The target is a winged helix-turn-helix domain-containing protein from Comamonadaceae.

Target sequence: MIAPMQHSVSFLDALGHGMADKRIDILRQIGQGGSISQAARAVGVSYKAAWQALDTLTNLAGAPLVERVVGGVGGGGARLTPAGRQLLEAADAMRQM

Starting nanobody, numbered sequentially along the chain: EVQLQASGGGFVQPGGSLRLSCAASGYTDDGFLMGWFRQAPGKEREFVSAISGFGGDFTYYADSVKGRFTISRDNSKNTVYLQMNSLRAEDTATYYCAPVLPYGGGTFRPVADYWGQGTQVTVSS

This is the structural model for those sequences.
Amino acid sequence: MIAPMQHSVSFLDALGHGMADKRIDILRQIGQGGSISQAARAVGVSYKAAWQALDTLTNLAGAPLVERVVGGVGGGGARLTPAGRQLLEAADAMRQM
Amino acid sequence: EVQLQASGGGFVQPGGSLRLSCAASGYTDDGFLMGWFRQAPGKEREFVSAISGFGGDFTYYADSVKGRFTISRDNSKNTVYLQMNSLRAEDTATYYCAPVLPYGGGTFRPVADYWGQGTQVTVSS
């Protein structure tokens, strides 16, 4: 079970957690609906779990993934940053493989 | 528009207590945490405490305030409170409330947009 490789922040580490797909799904839902709370409900996780997922992805990315805006998509005040969009695009490309 | 109003500051002797309030108007369900930050003259703004704003029950504290400060909320008033006990001179600062973003590694930073006016806390012997 335990990989012998040096631990690094990588896409494989994200996928190795039981929440890997859910973390990306949370980010996708934030981008679509503009709300971290709504994203948690859409994915079926607690608000705390959604927040922790966002924090974990932010740590992996090394940059903020979400920003607050007035009049966001769906009436929420959250929007993806360029880094958030790039991470989501990379994750979607890997799924198609 | 969400507007945040921090209040409750004042002058207090070391060892005293104050309770700060951060009232939100123009409610929105965006899922950001609500955080307290403080800034003393000549210093950078630092994180104090955060609480889930609209959807959960969890709290965070900077090490420098753990055990002395308690963050709470009253959903009926859309208000977040910071109960500050055992105040020290080094707690003297302007206190601000703002929605917060994760910064990675379990740390927080304020949302870039200004959301609070700040309230002065002065602890003086």

All structures and binding outcomes here come from computation, not measurement.

## D29E

The binder's Asp29, in CDR1, hydrogen-bonds to target Ser37 and forms a salt bridge with Arg41. Is the D29E mutant predicted to bind better, worse or about the same?

Worse, and it has no reliable modelled pose. Glutamate keeps the charge but holds it one carbon farther out, perhaps too far to suit these partners.

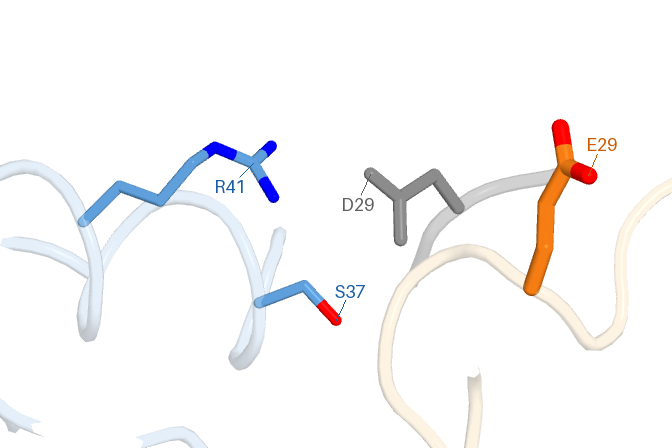
D29E laid onto the earlier design's pose near target Ser37 and Arg41, with the old side chain gray, the new one orange and target residues blue. Dashes in these pictures mark polar contacts in a single prediction; the text follows the consensus of the predictions, so the two can differ.

## P102F

In CDR3, the binder's Pro102 rests against the target's helical residues Trp51, Leu54 and Asp55. Does P102F make a weaker or stronger partner?

Weaker, by prediction, with no dependable placement on the target. Phenylalanine may be too bulky here, and it also gives up proline's restraint on the loop backbone.

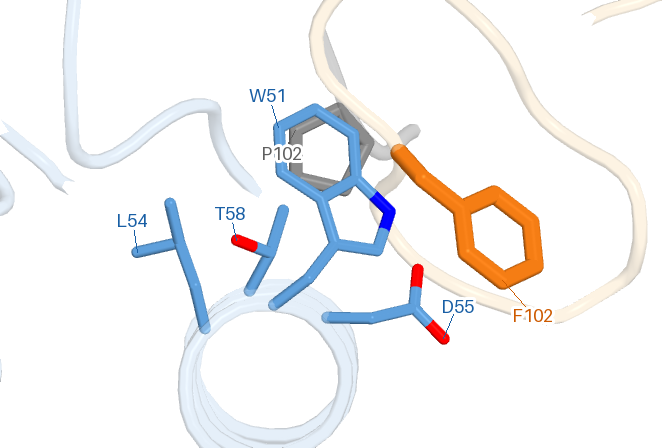
P102F laid onto the earlier design's pose near target Trp51, Leu54, Asp55 and Thr58.

## F58L

The binder's Phe58, in CDR2, lies against target Tyr47, Lys48 and Trp51. What does F58L do to binding?

Predicted binding is essentially unaltered, so the starting sequence remains the working design. Leucine reaches the same residues, suggesting that a nonpolar side chain can cover this patch without being aromatic.

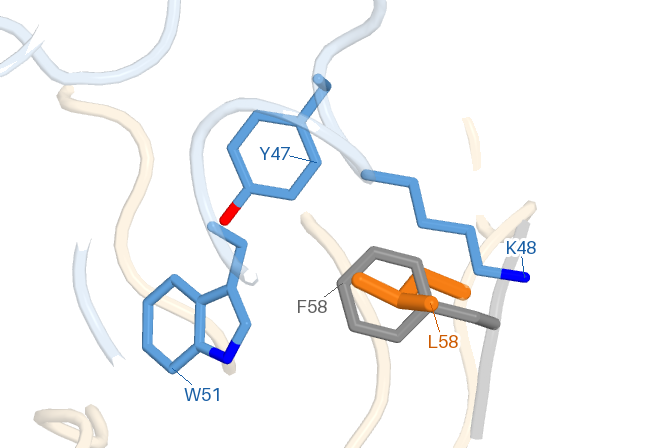
F58L with target Tyr47, Lys48 and Trp51.

## L101F

Leu101, in the binder's CDR3, only grazes target Trp51, Val66 and Glu67. How should the L101F mutant rank: better, worse or tied?

Worse, in the model, and its pose is uncertain. Light contact need not mean spare room: a broad, rigid ring may not fit where the branched leucine does.

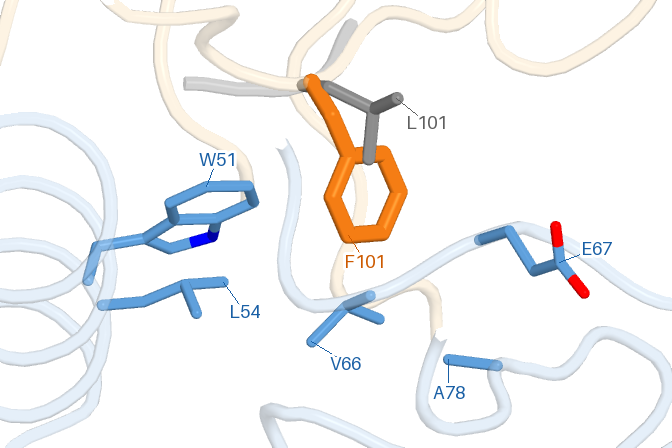
L101F with target Trp51, Leu54, Val66, Glu67 and Ala78.

## G31D

The binder's Gly31, in CDR1, hydrogen-bonds through its backbone to target Tyr47. Is the G31D mutant a weaker or stronger partner?

Far stronger, the prediction says, and it becomes the working design. Asp31 keeps the bond to Tyr47, packs against target Ser35 and Ile36, and hydrogen-bonds to the Ser35 and Ser37 side chains and the Ile36 and Ser37 backbone. This looks like a carboxylate capping the start of a helix, where exposed amide groups welcome negative charge.

Elsewhere, binder Phe32 gains contact with target Gly77, and binder Phe54 with target Ser37 and Tyr47. Binder Asp30 loses its backbone bond to Ile36, and binder Ser52 its packing on Tyr47.

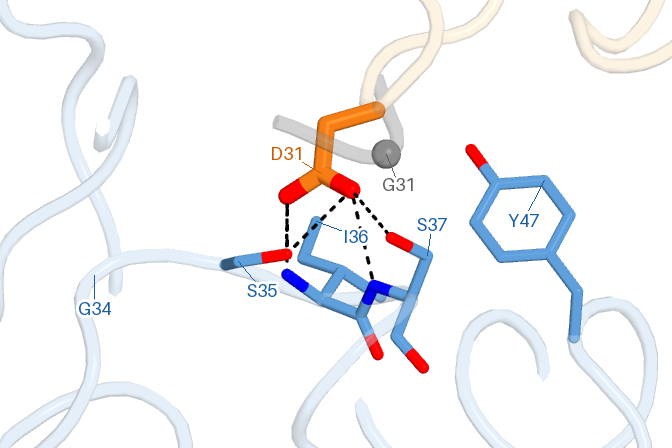
G31D with target Gly34, Ser35, Ile36, Ser37 and Tyr47.

## S52P

Ser52, in the binder's CDR2, now just brushes target Tyr47. What is the consequence of S52P?

Predicted binding is reduced. Pro52 makes no lasting contact with the target, and nearby binder Phe54 loses its packing on Tyr47. Proline may bend CDR2 into a less suitable shape.

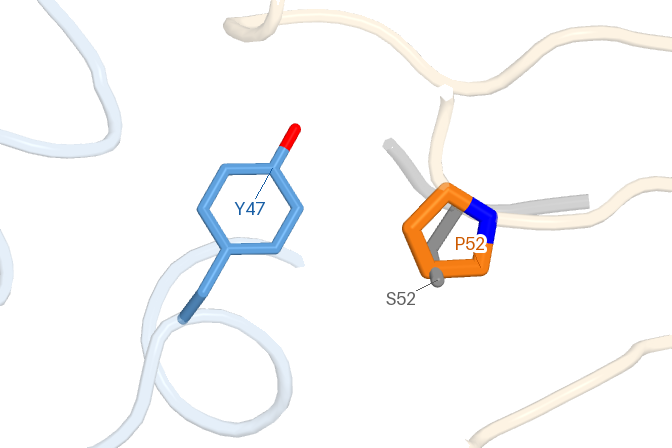
S52P with target Tyr47.

## F58K

In the working design, binder Phe58 packs against target Tyr47 and Lys48. Does the F58K mutant come out better, worse or level?

Far worse in predicted binding, with no trustworthy pose. Leucine was tolerated here, so losing the ring is an unlikely explanation by itself. More probably, a positive charge suits neither the nonpolar patch nor the neighbouring target Lys48.

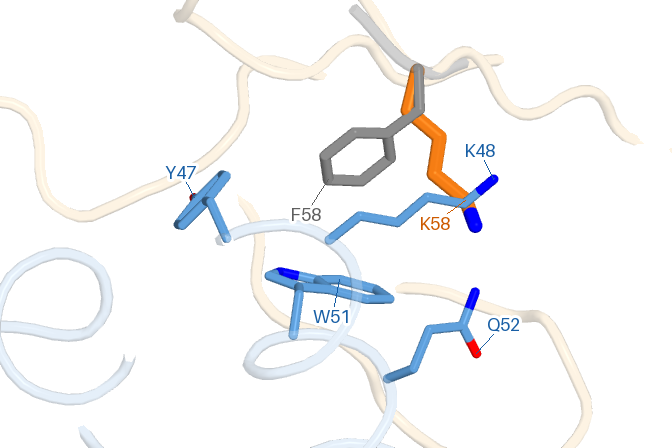
F58K laid onto the earlier design's pose near target Tyr47, Lys48, Trp51 and Gln52.

## F32W

The binder's Phe32, in CDR1, sits against target Ile36, Arg68, Gly77 and Ala78, where helix, strand and loop meet. Does F32W weaken or strengthen the pairing?

It is predicted to weaken it. Trp32 keeps those contacts, adds target Trp51 and Glu67, and hydrogen-bonds to the Gly77 backbone. The contacts alone do not explain the loss, though the larger ring may crowd the site.

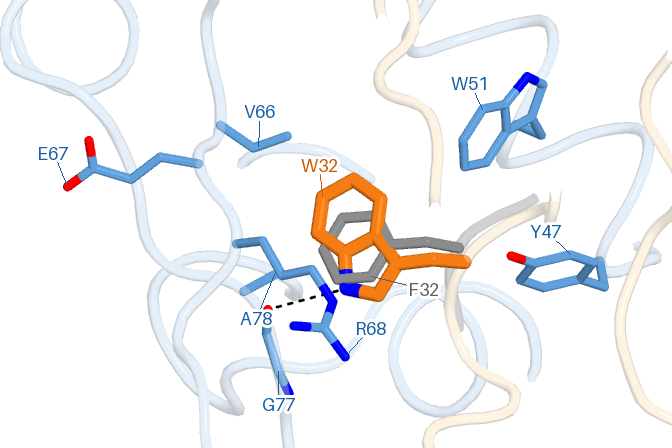
F32W with target Tyr47, Trp51, Val66, Glu67, Arg68, Gly77 and Ala78.

## L33E

Leu33, in the binder's CDR1, packs against the rings of target Tyr47 and Trp51. How does L33E affect binding?

Computed binding is greatly reduced, and the mutant cannot be placed with confidence. A carboxylate between these aromatic residues would probably shed water without finding a compensating partner.

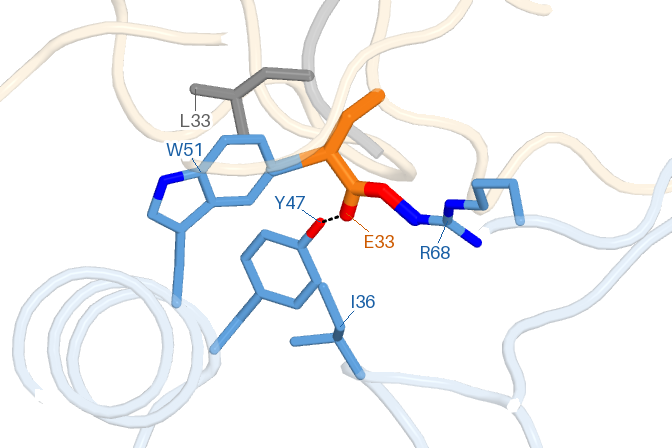
L33E with target Ile36, Tyr47, Trp51 and Arg68.

## F32M

Binder Phe32 is still in place against target Ile36, Arg68, Gly77 and Ala78. Is the F32M mutant better, worse or a tie?

Far worse, as modelled, and without a dependable pose. Methionine is nonpolar but flexible and lacks a flat face. Together with the tryptophan result, this suggests the site wants a ring close to phenylalanine's size.

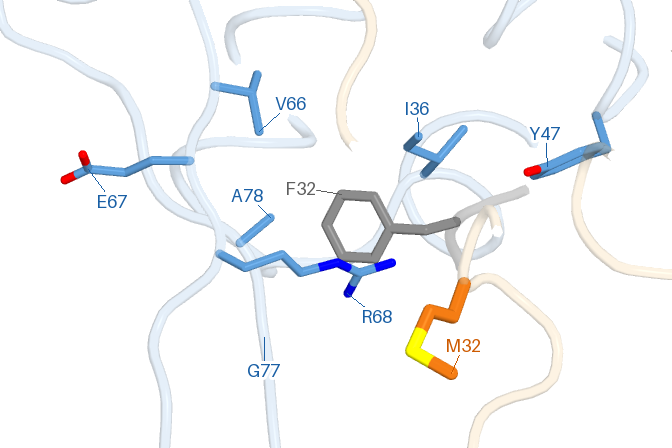
F32M with target Ile36, Tyr47, Val66, Glu67, Arg68, Gly77 and Ala78.

## P99L

Pro99, in the binder's CDR3, makes only glancing contact with target Arg68. Is the P99L mutant a weaker or stronger partner?

Much weaker, by prediction, with no reliable pose. So slight a contact hardly accounts for the drop. Proline may instead be setting the path of CDR3 as it leaves the framework.

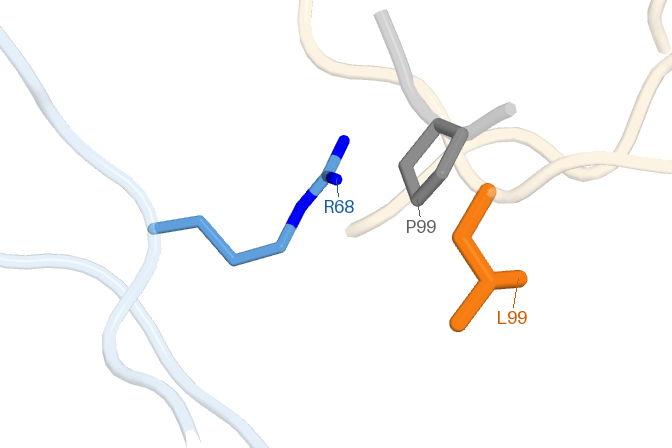
P99L with target Arg68.

## F32Y

F32Y adds a hydroxyl to the binder ring that meets target Ile36, Arg68, Gly77 and Ala78. What follows for binding?

Predicted binding is enhanced, and G31D/F32Y becomes the working design. Tyr32 packs on Arg68 and hydrogen-bonds to the Gly77 backbone, while the other packing contacts drop away. Tryptophan also bonded to Gly77, so the benefit probably comes from making that bond with a ring that still fits.

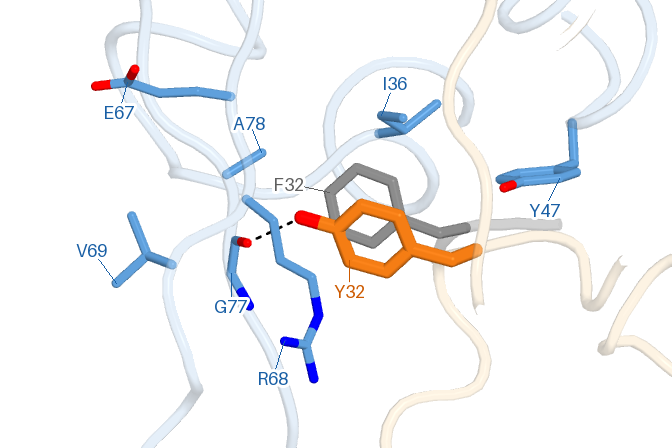
F32Y with target Ile36, Tyr47, Glu67, Arg68, Val69, Gly77 and Ala78.

## L101M

Binder Leu101 now packs against Val66 and Glu67 on a target strand. Where does the L101M mutant fall: better, worse or level?

Far worse in the prediction, and its placement is unreliable. Both phenylalanine and methionine fare poorly here, which suggests that leucine's compact, branched shape matters beyond its being nonpolar.

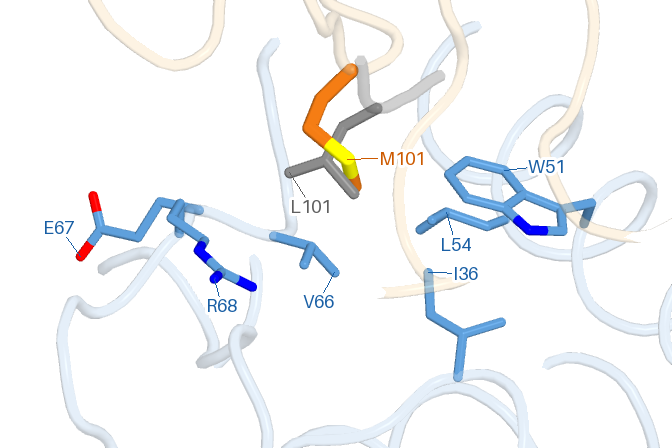
L101M with target Ile36, Trp51, Leu54, Val66, Glu67 and Arg68.

## D31N

Binder Asp31 is hydrogen-bonded to target Ser35, Ile36, Ser37 and Tyr47. Does D31N give a weaker or stronger partner?

A weaker one, as computed, and the pose shifts. Asn31 bonds to the backbone of target Gly34 and Ile36 and packs on Gly77 and Ala78. Binder Asp30, Leu101 and Pro102 gain contacts with target Tyr47, Trp51 and Thr58 respectively, while binder Leu33, Val100 and Gly104 lose theirs with Tyr47, Trp51 and Asp55. Since asparagine nearly matches aspartate in size, the charged carboxylate is probably what holds the helix cap.

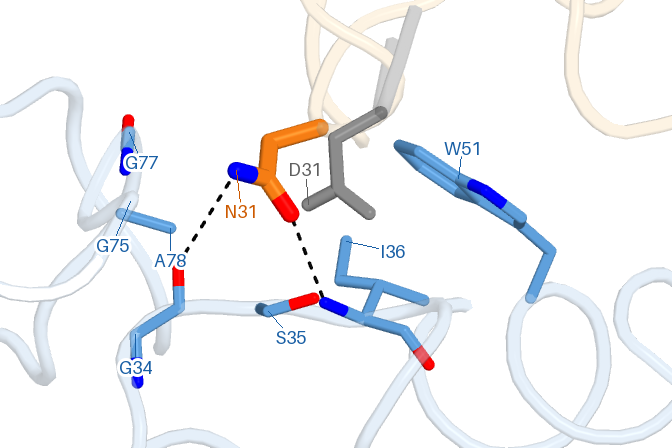
D31N with target Gly34, Ser35, Ile36, Trp51, Gly75, Gly77 and Ala78.

## P102F with Asp31 and Tyr32

Binder Pro102 still lies against target Trp51, Leu54 and Asp55. What does P102F do to binding in the G31D/F32Y working design?

Predicted binding is sharply reduced, again with no trustworthy pose. The CDR1 mutations do not rescue it, consistent with a local problem of fit or loop shape in CDR3.

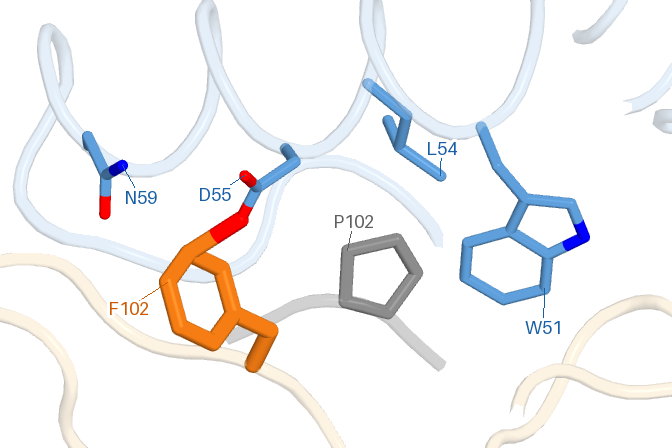
P102F with target Trp51, Leu54, Asp55 and Asn59.

## Y103G

Tyr103, in the binder's CDR3, touches target Asp55 and Thr58 only lightly. Is the Y103G mutant better, worse or tied?

Better, in the model, so G31D/F32Y/Y103G becomes the working design. Gly103 is just as lightly engaged, and the contacts do not explain the gain. Glycine may let the loop turn more easily, helping the neighbouring backbone meet target Asp55.

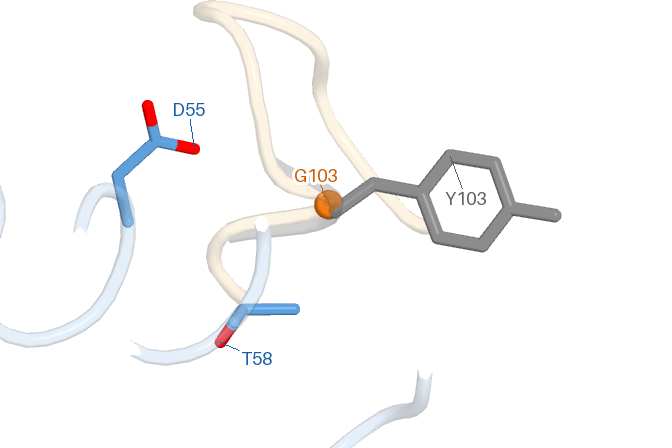
Y103G with target Asp55 and Thr58.

## G106V

The binder's Gly106, in CDR3, hydrogen-bonds through its backbone to target Asp55. Does G106V make the partnership weaker or stronger?

Neither, by prediction, and the mutation is not carried forward. Val106 keeps the bond, which needs no particular side chain. Binder Tyr27 gains packing on target Gly75, and binder Thr28 bonds to the target's Gly74 backbone, without evident benefit.

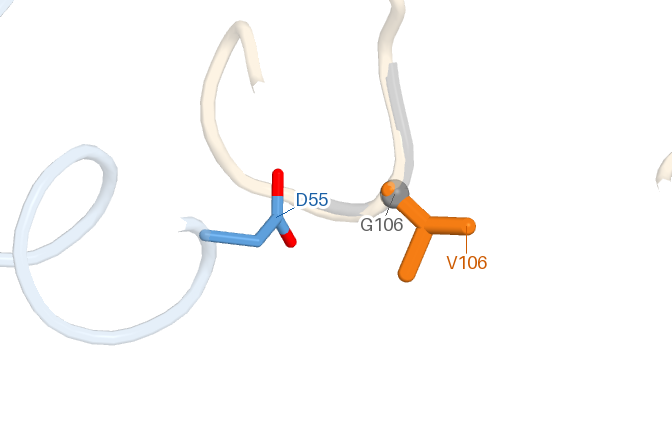
G106V with target Asp55.

## L33W

Binder Leu33 remains against target Tyr47 and Trp51. What is the effect of L33W on binding?

Modelled binding is reduced. Trp33 packs on both residues and adds a hydrogen bond to Tyr47, but binder Phe58 loses its contact with that tyrosine. The large ring may displace its neighbour. Taken with the glutamate result, this points to a position suited to moderate size and no charge.

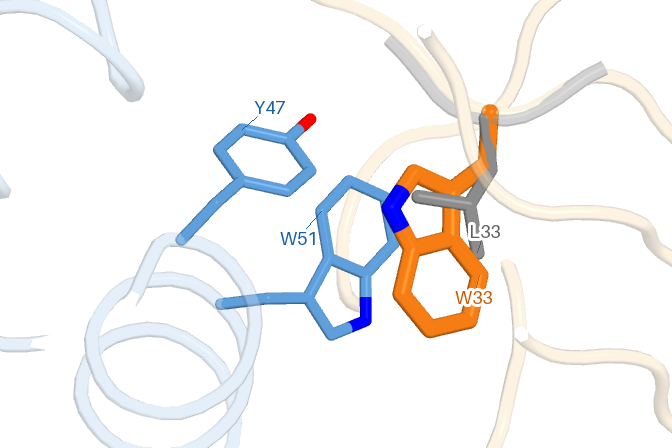
L33W with target Tyr47 and Trp51.

## P102A

Binder Pro102 continues to pack against target Trp51, Leu54 and Asp55. Does the P102A mutant rank better, worse or the same?

Far worse in predicted binding. Ala102 touches the same residues, but the pose shifts, and binder Leu33 and Val100 lose their packing on target Tyr47 and Trp51 respectively. With both a larger and a smaller replacement faring poorly, proline's ring probably matters for holding the loop in shape.

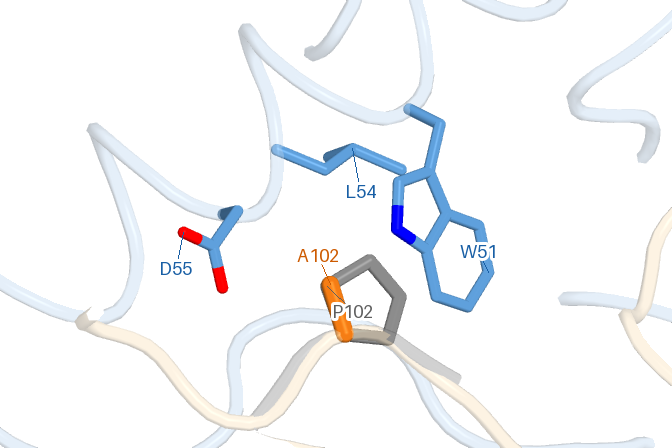
P102A with target Trp51, Leu54 and Asp55.

## What the predictions favor

The best design overall is G31D/F32Y/Y103G, predicted to bind far better than the starting nanobody, with a confidently modelled interface.

Final sequence: EVQLQASGGGFVQPGGSLRLSCAASGYTDDDYLMGWFRQAPGKEREFVSAISGFGGDFTYYADSVKGRFTISRDNSKNTVYLQMNSLRAEDTATYYCAPVLPGGGGTFRPVADYWGQGTQVTVSS

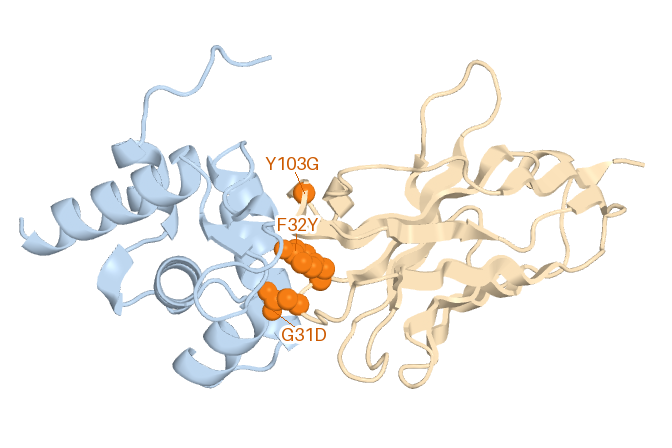
The whole final complex, with the target pale blue, the binder pale orange and the side chains that differ from the start as orange spheres.

In CDR1, the predictions favor aspartate at binder position 31, where it appears to cap the target helix beside Ser35, Ile36 and Ser37. They favor tyrosine at 32, lying on target Arg68 and bonding to the Gly77 backbone. The target's aromatic surface around Tyr47 and Trp51 suits nonpolar partners: leucine at binder position 33 and phenylalanine or leucine at 58.

In CDR3, they favor keeping Pro99, Leu101 against target Val66 and Glu67, and Pro102 against target Trp51, Leu54 and Asp55. Glycine is preferred to tyrosine at 103, just before the backbone of binder residues 104 to 106 bonds to target Asp55. Binder Val100 and Phe108 also cover Trp51, and binder Asp113 forms a salt bridge with Arg68, though no mutant tests these positions.

The predictions argue against charge at binder positions 33 and 58, tryptophan at 32 or 33, methionine at 32 or 101, phenylalanine at 101, proline at 52, lengthening Asp29, neutralizing Asp31 and replacing Pro99 or Pro102. On this target, they favor side chains of the right shape and charge over those that simply make more contacts.